Researcher: The target is the Transposase IS200 like protein from Clostridium: MVTPKRIWFPGATYHITARGNRKQEIFRDKQDFIVYLAILKDCLEYYKDDKYEIIAYCLMTNHVHILIKTTVREISDFIQRLHSMYARYFNKKYNYVGHLWQDKFYAELIKSNKQMLDTSRYIHLNPAKAKIVKKPEEYKWSSYAMYIGKREEKIISTEMVLSLFEELTYYGQNDNDYGNNKAHKKARKKDHKNNQNNNECMKRERELYRRYVETYFETSSEVQPKNGCTSEEDPKNGCTSEAQ

The starting minibinder is: MNYLNLFLNALIVVRDFEGDELTPEELDEFYRFYLKFFKRMYGVDLEKQGYSFEKLKKIAEEKRKQ

The two are predicted to dock like this:
Amino acid sequence: MVTPKRIWFPGATYHITARGNRKQEIFRDKQDFIVYLAILKDCLEYYKDDKYEIIAYCLMTNHVHILIKTTVREISDFIQRLHSMYARYFNKKYNYVGHLWQDKFYAELIKSNKQMLDTSRYIHLNPAKAKIVKKPEEYKWSSYAMYIGKREEKIISTEMVLSLFEELTYYGQNDNDYGNNKAHKKARKKDHKNNQNNNECMKRERELYRRYVETYFETSSEVQPKNGCTSEEDPKNGCTSEAQ
Amino acid sequence: MNYLNLFLNALIVVRDFEGDELTPEELDEFYRFYLKFFKRMYGVDLEKQGYSFEKLKKIAEEKRKQ
């Protein structure tokens, strides 16, 4: 049987969603999350010449979200290695026979900067929308704390998302209130080179990102769920989308 | 598959995500659990391959600092 080929090109970025079979929990304790992240780190090292970049992630108890950029190799090999190694671990630890993951992961191509921002926000808000935590930064098993500077950047790169706020800062920050016309700064390229701690380098962009995520969360908790694959339908709507 | 590297990455992840909440003794217990688990899970005994527990911790910390 011939499966349609996924659209791929160098630079293609995907929102990956993968779920446990029959709504099964794929993470049952802290060690399971740690092993998944260790395997993810190993896959990045194994494929280092292929230049995969993890942009964001959230590890929920019965599914995972990963925002990942591809450059040299298309996405399937990376995800297959990651999830087969984790499934071996899980099946051995819990004495399961069979497939941990639903047969196919969902891969949505990111087509715009706006979609990149919206997707990163969706991923980071998942635990708060599921009411596992009250604030998104309280969830240890997502990348959000690294985006807002509360944890050192590990495994991921925040640059692709945070740099989008750098542009907004330049062109949207001119407040034309009295007496402040001369405070405009020149381009701020290259001033990040002197700071070894990326958290310190991008404090303004991290704060703008935090507001982008958390203001949306405050207003969106009044919005009814839409069709398909929004964060609010994960536990209830049964949206089981697969991209082929 | 490089099971040494996978084990080292597990130690690094524990240290990065739990290290500030755990004493050195609690971290060692966590690490020893993973060492036993790797033997059971993958059939790999890193200590029999010449990697003492203290050597594994040192290598992991050096790798983590990159």

Modeller: All structures and binding effects here are computed predictions, not measurements.

Researcher: Binder F17 rests against target L37, M146 and R151. Is F17I likely to harm binding?

Modeller: No, it is predicted to help. I17 contacts target K140 and W141 instead, and binder R64 gains a backbone hydrogen bond to target K154. The smaller, branched side chain may fit better beside these loops. This candidate becomes the working design.

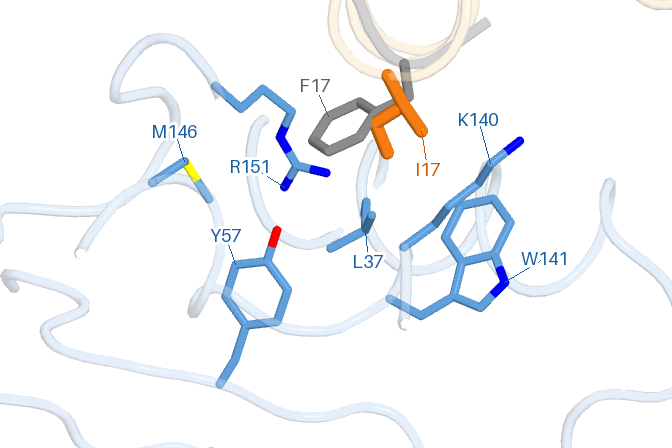
F17I near target L37, K140, W141, M146 and R151, with the old side chain gray, the new one orange and target residues blue. Dashes in these pictures mark polar contacts in a single prediction; the text counts only contacts that most of the models share.

Researcher: Binder L6 touches target A38 and I39. Does L6W favour or disfavour binding?

Modeller: It disfavours predicted binding, so L6 stays. W6 keeps target I39 and reaches V35 and M85, but leaves A38. Although the binder's second helix gains contacts, the indole is probably too bulky here.

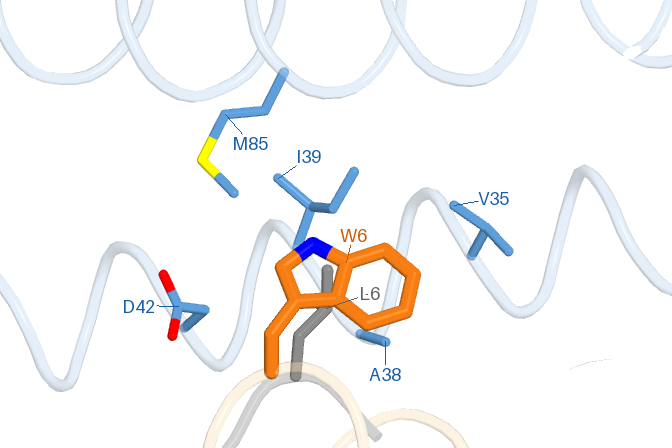
L6W with target V35, A38, I39 and M85.

Researcher: Binder N5 hydrogen-bonds to target D42 and E45. How would N5R change engagement?

Modeller: Modelled engagement is essentially unchanged, and N5 remains. R5 forms salt bridges with both acids, perhaps only trading one adequate polar pairing for another.

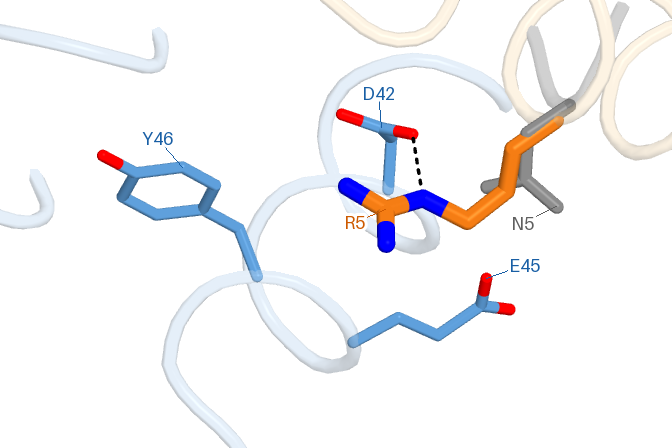
N5R beside target D42 and E45.

Researcher: Binder F37 lies against target Y89. Would F37E bind any differently from the working design?

Modeller: Essentially no differently in the prediction, so F37 stays. E37 has no lasting target contact, but binder Y34 picks up target V35 and binder M41 picks up target Y89, which may compensate.

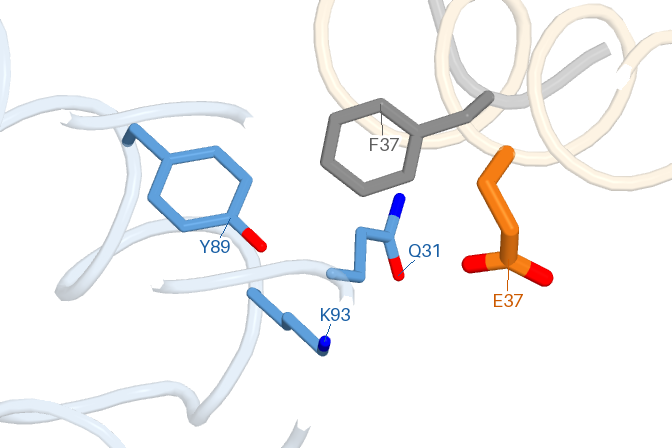
F37E near target Q31, Y89 and K93.

Researcher: Binder I12 leans on target K41. Does I12E make the binder stickier?

Modeller: No, it is predicted to be far less sticky, and I12 is retained. Despite the opposite charge, E12 only grazes K41. Binder V13, E21 and R64 also lose their links to target A38, K140 and K154, respectively. Position 12 probably needs nonpolar contact with the lysine's hydrocarbon stem.

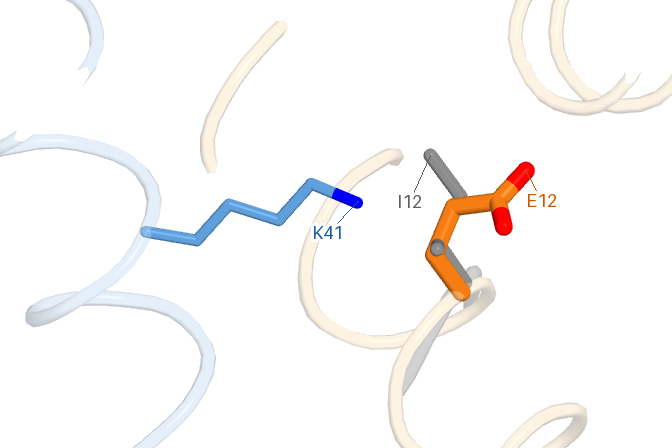
I12E beside target K41.

Researcher: Binder M41 touches target K92 and K93, with a backbone hydrogen bond to K92. Might M41I bind more poorly?

Modeller: No, it is expected to bind better. I41 sits against target Y89 and K93, and binder Y42 also reaches Y89. A compact hydrophobic side chain may let the second helix settle around that ring. M41I joins the working design.

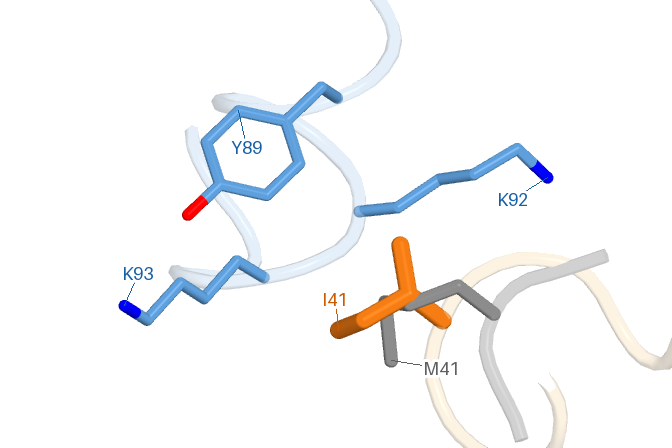
M41I with target Y89, K92 and K93.

Researcher: Binder V13 nestles against target I34 and L37. Is V13Y likely to be harmful?

Modeller: Yes, the predicted harm is large, so V13 stays. This candidate cannot be placed reliably on the target, leaving its contacts unknown. Tyrosine may simply be too big for the space between the helices.

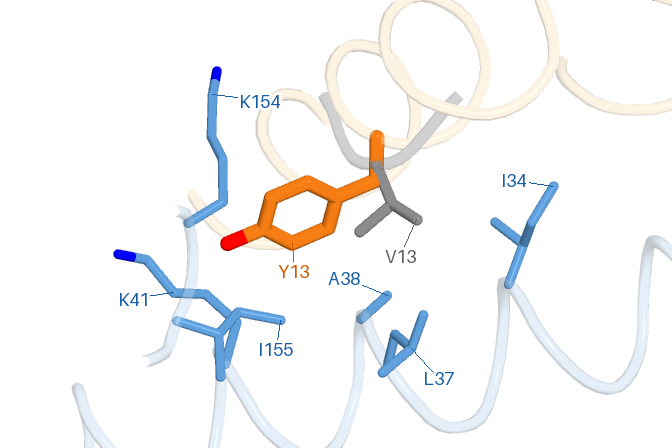
V13Y with target I34, L37 and A38.

Researcher: Binder F30 has no stable target contact in the working design. Does F30E favour or disfavour binding?

Modeller: It favours binding in the prediction and is carried forward. Binder E30 forms a salt bridge with target K30, apparently turning an idle position into a useful polar partner.

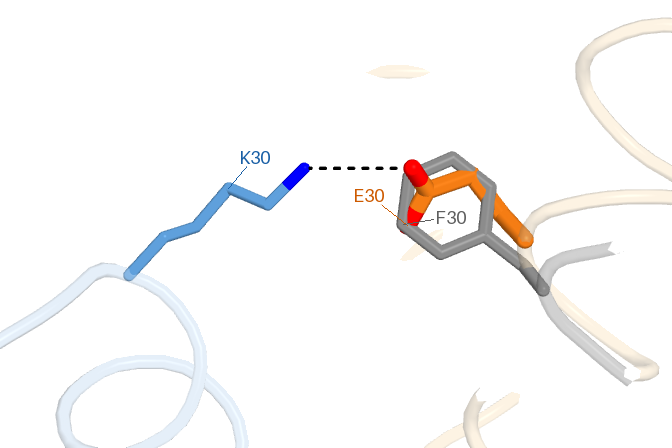
F30E beside target K30.

Researcher: Binder V14 contacts target I34. How would V14L change engagement?

Modeller: Computed engagement stays about the same, and V14 remains. L14 touches the same isoleucine, so the extra carbon seems to add little.

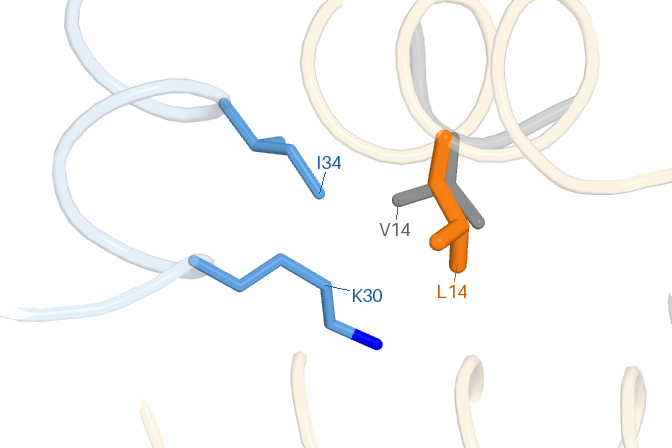
V14L near target K30 and I34.

Researcher: Binder L6 still sits on target A38 and I39. Would L6F bind any differently?

Modeller: Yes, more weakly by prediction, so L6 is kept. F6 holds both contacts and adds target V35, but binder I41 and Y42 lose target Y89. As with tryptophan, an aromatic ring here may shift how the second helix sits.

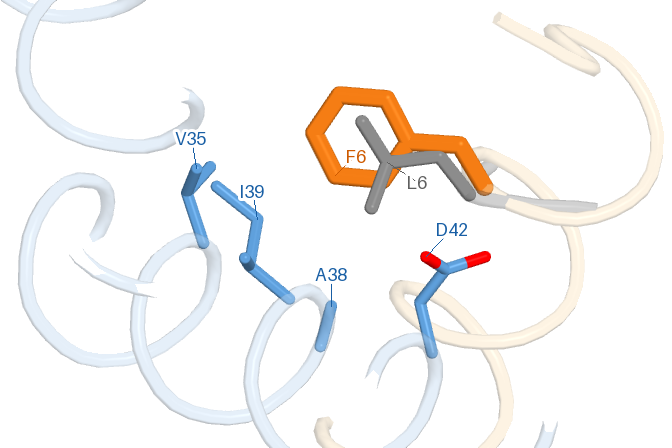
L6F with target V35, A38 and I39.

Researcher: Binder N5 still hydrogen-bonds to target D42 and E45. Does N5R make the current working design stickier?

Modeller: No, it is modelled as about equally sticky and is not adopted. The same salt bridges form, their benefit possibly offset by the cost of ordering a long side chain and displacing water.

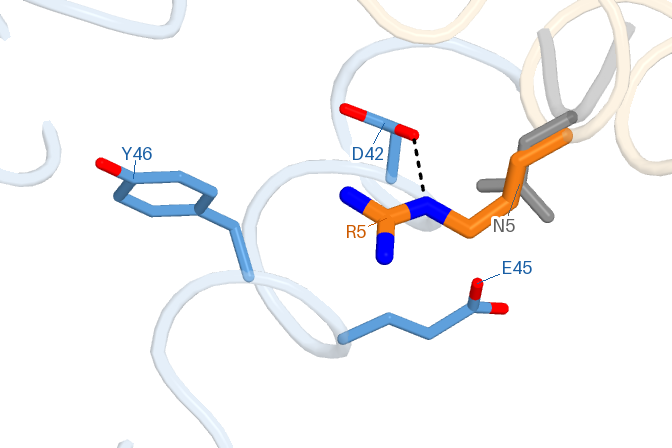
N5R near target D42, E45 and Y46.

Researcher: Binder D16 lies against target K154. Might D16E bind more poorly?

Modeller: No, similar binding is expected, and D16 stays. E16 keeps K154 but approaches the like charge of target E152, while binder E18 loses its salt bridge to target K140. Neither change appears costly.

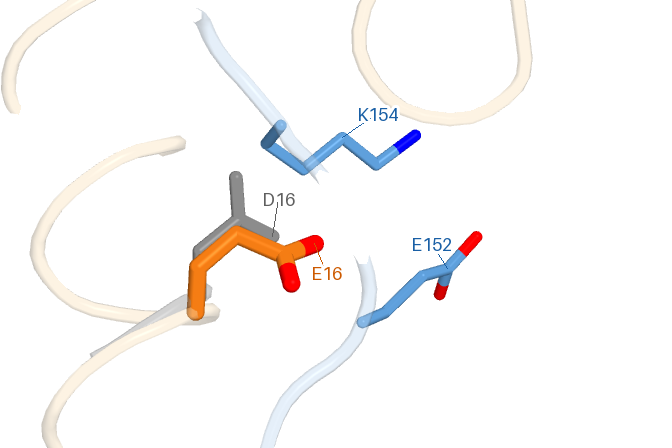
D16E with target E152 and K154.

Researcher: Binder A10 only brushes target I34 and A38. Is A10I likely to be harmful?

Modeller: No, it is predicted to be neutral, and A10 remains. Binder I10 and V13 both gain contact with target A38, while binder I17 and E18 lose target K140. The gains and losses may cancel.

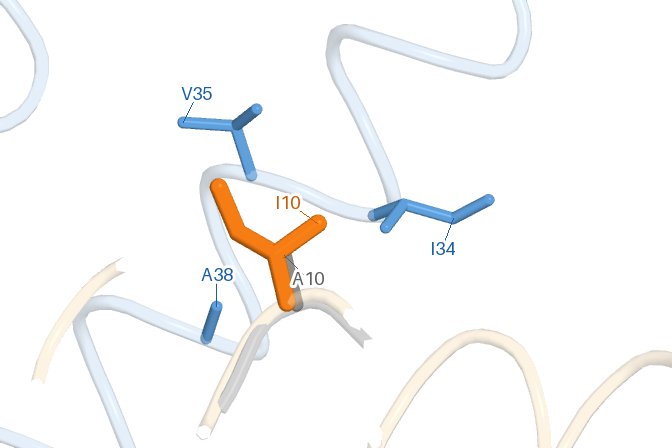
A10I near target I34, V35 and A38.

Researcher: Binder N9 touches target A38 and K41 and hydrogen-bonds to E45. Does N9W favour or disfavour binding?

Modeller: Neither, according to the prediction, so N9 stays. W9 preserves those interactions and spreads over target D42 and E45, but binder I12 loses target K41. The ring may replace packing that I12 otherwise supplies.

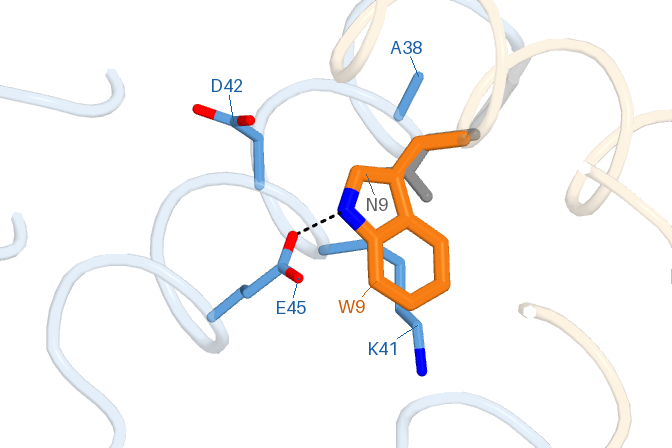
N9W with target A38, K41, D42 and E45.

Researcher: Binder I41 rests on target Y89 and K93. How would I41Y change engagement?

Modeller: It weakens predicted engagement, and I41 is retained. Like methionine, Y41 touches target K92 and K93, with a backbone hydrogen bond to K92. Binder positions 41 and 42 both lose target Y89, and binder F37 loses target Q31. This suggests that isoleucine's advantage lies in the packing around Y89.

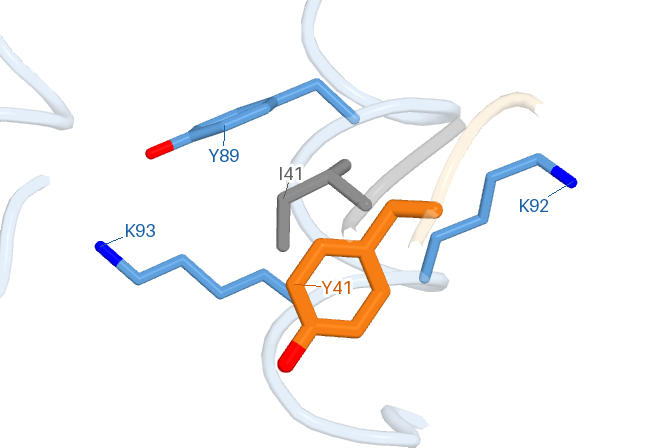
I41Y beside target Y89, K92 and K93.

Researcher: Binder I59, in the third helix, makes no consistent target contact. Would I59M bind any differently?

Modeller: No real difference is predicted, so I59 stays. M59 also finds no regular partner on the target, which probably explains the result.

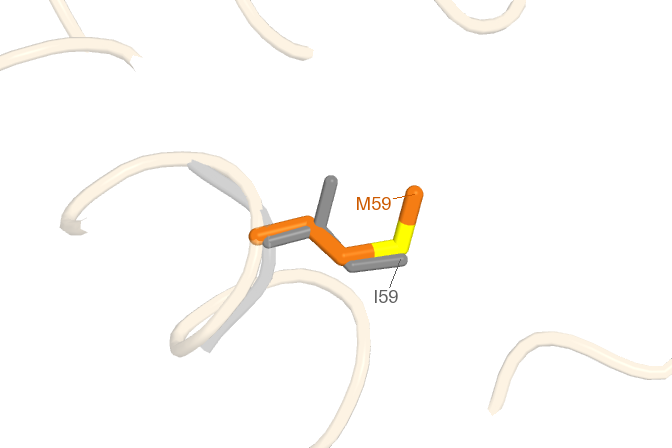
I59M, with no target residue close enough to draw.

Researcher: Binder E30 forms a salt bridge with target K30. Does E30Q make the binder stickier?

Modeller: No, about equally sticky in the prediction, and E30 remains. Q30 hydrogen-bonds to the same lysine, suggesting that a polar partner suffices without a full charge.

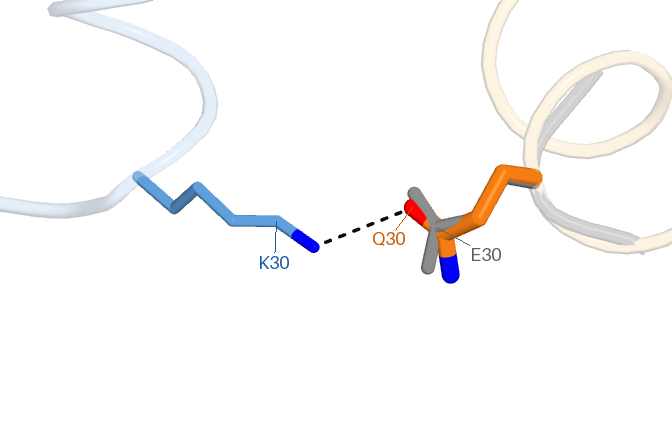
E30Q beside target K30.

Researcher: Which candidate is best overall?

Modeller: F17I+M41I+F30E, which has a confidently modelled interface and is predicted to bind far better than the start: MNYLNLFLNALIVVRDIEGDELTPEELDEEYRFYLKFFKRIYGVDLEKQGYSFEKLKKIAEEKRKQ

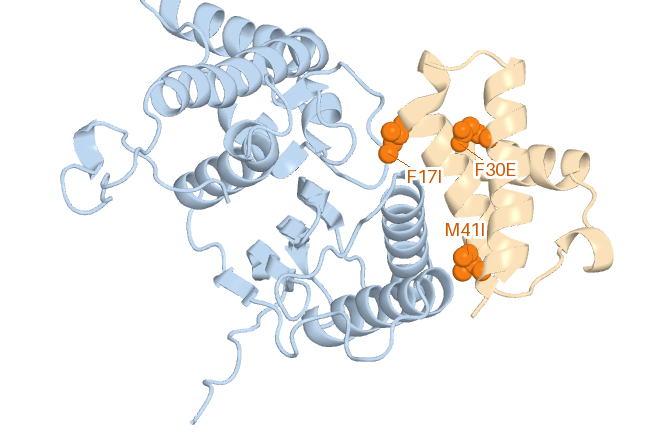
The whole final complex, with the target pale blue, the binder pale orange and side chains that differ from the start as orange spheres.

Researcher: What does this target want from a binder?

Modeller: The predictions favour modestly sized aliphatic side chains along the binder's first helix. Binder L6, I12, V13 and V14 cover target I34, L37, A38, I39 and K41, while binder I17 meets target K140 and W141. On the second helix, they favour isoleucine at 41, against target Y89, and glutamate or glutamine at 30, facing target K30.

Polar contacts flank this core, with binder N5, N9 and K63 at the target's D42/E45 patch and binder E18 and E21 at target K140. Larger side chains at binder positions 5, 9, 10, 14 and 16 are tolerated without predicted gain. The changes to avoid in the binder are aromatic rings at 6 and tyrosine at 41, and above all glutamate at 12 and tyrosine at 13, which bring the largest predicted losses.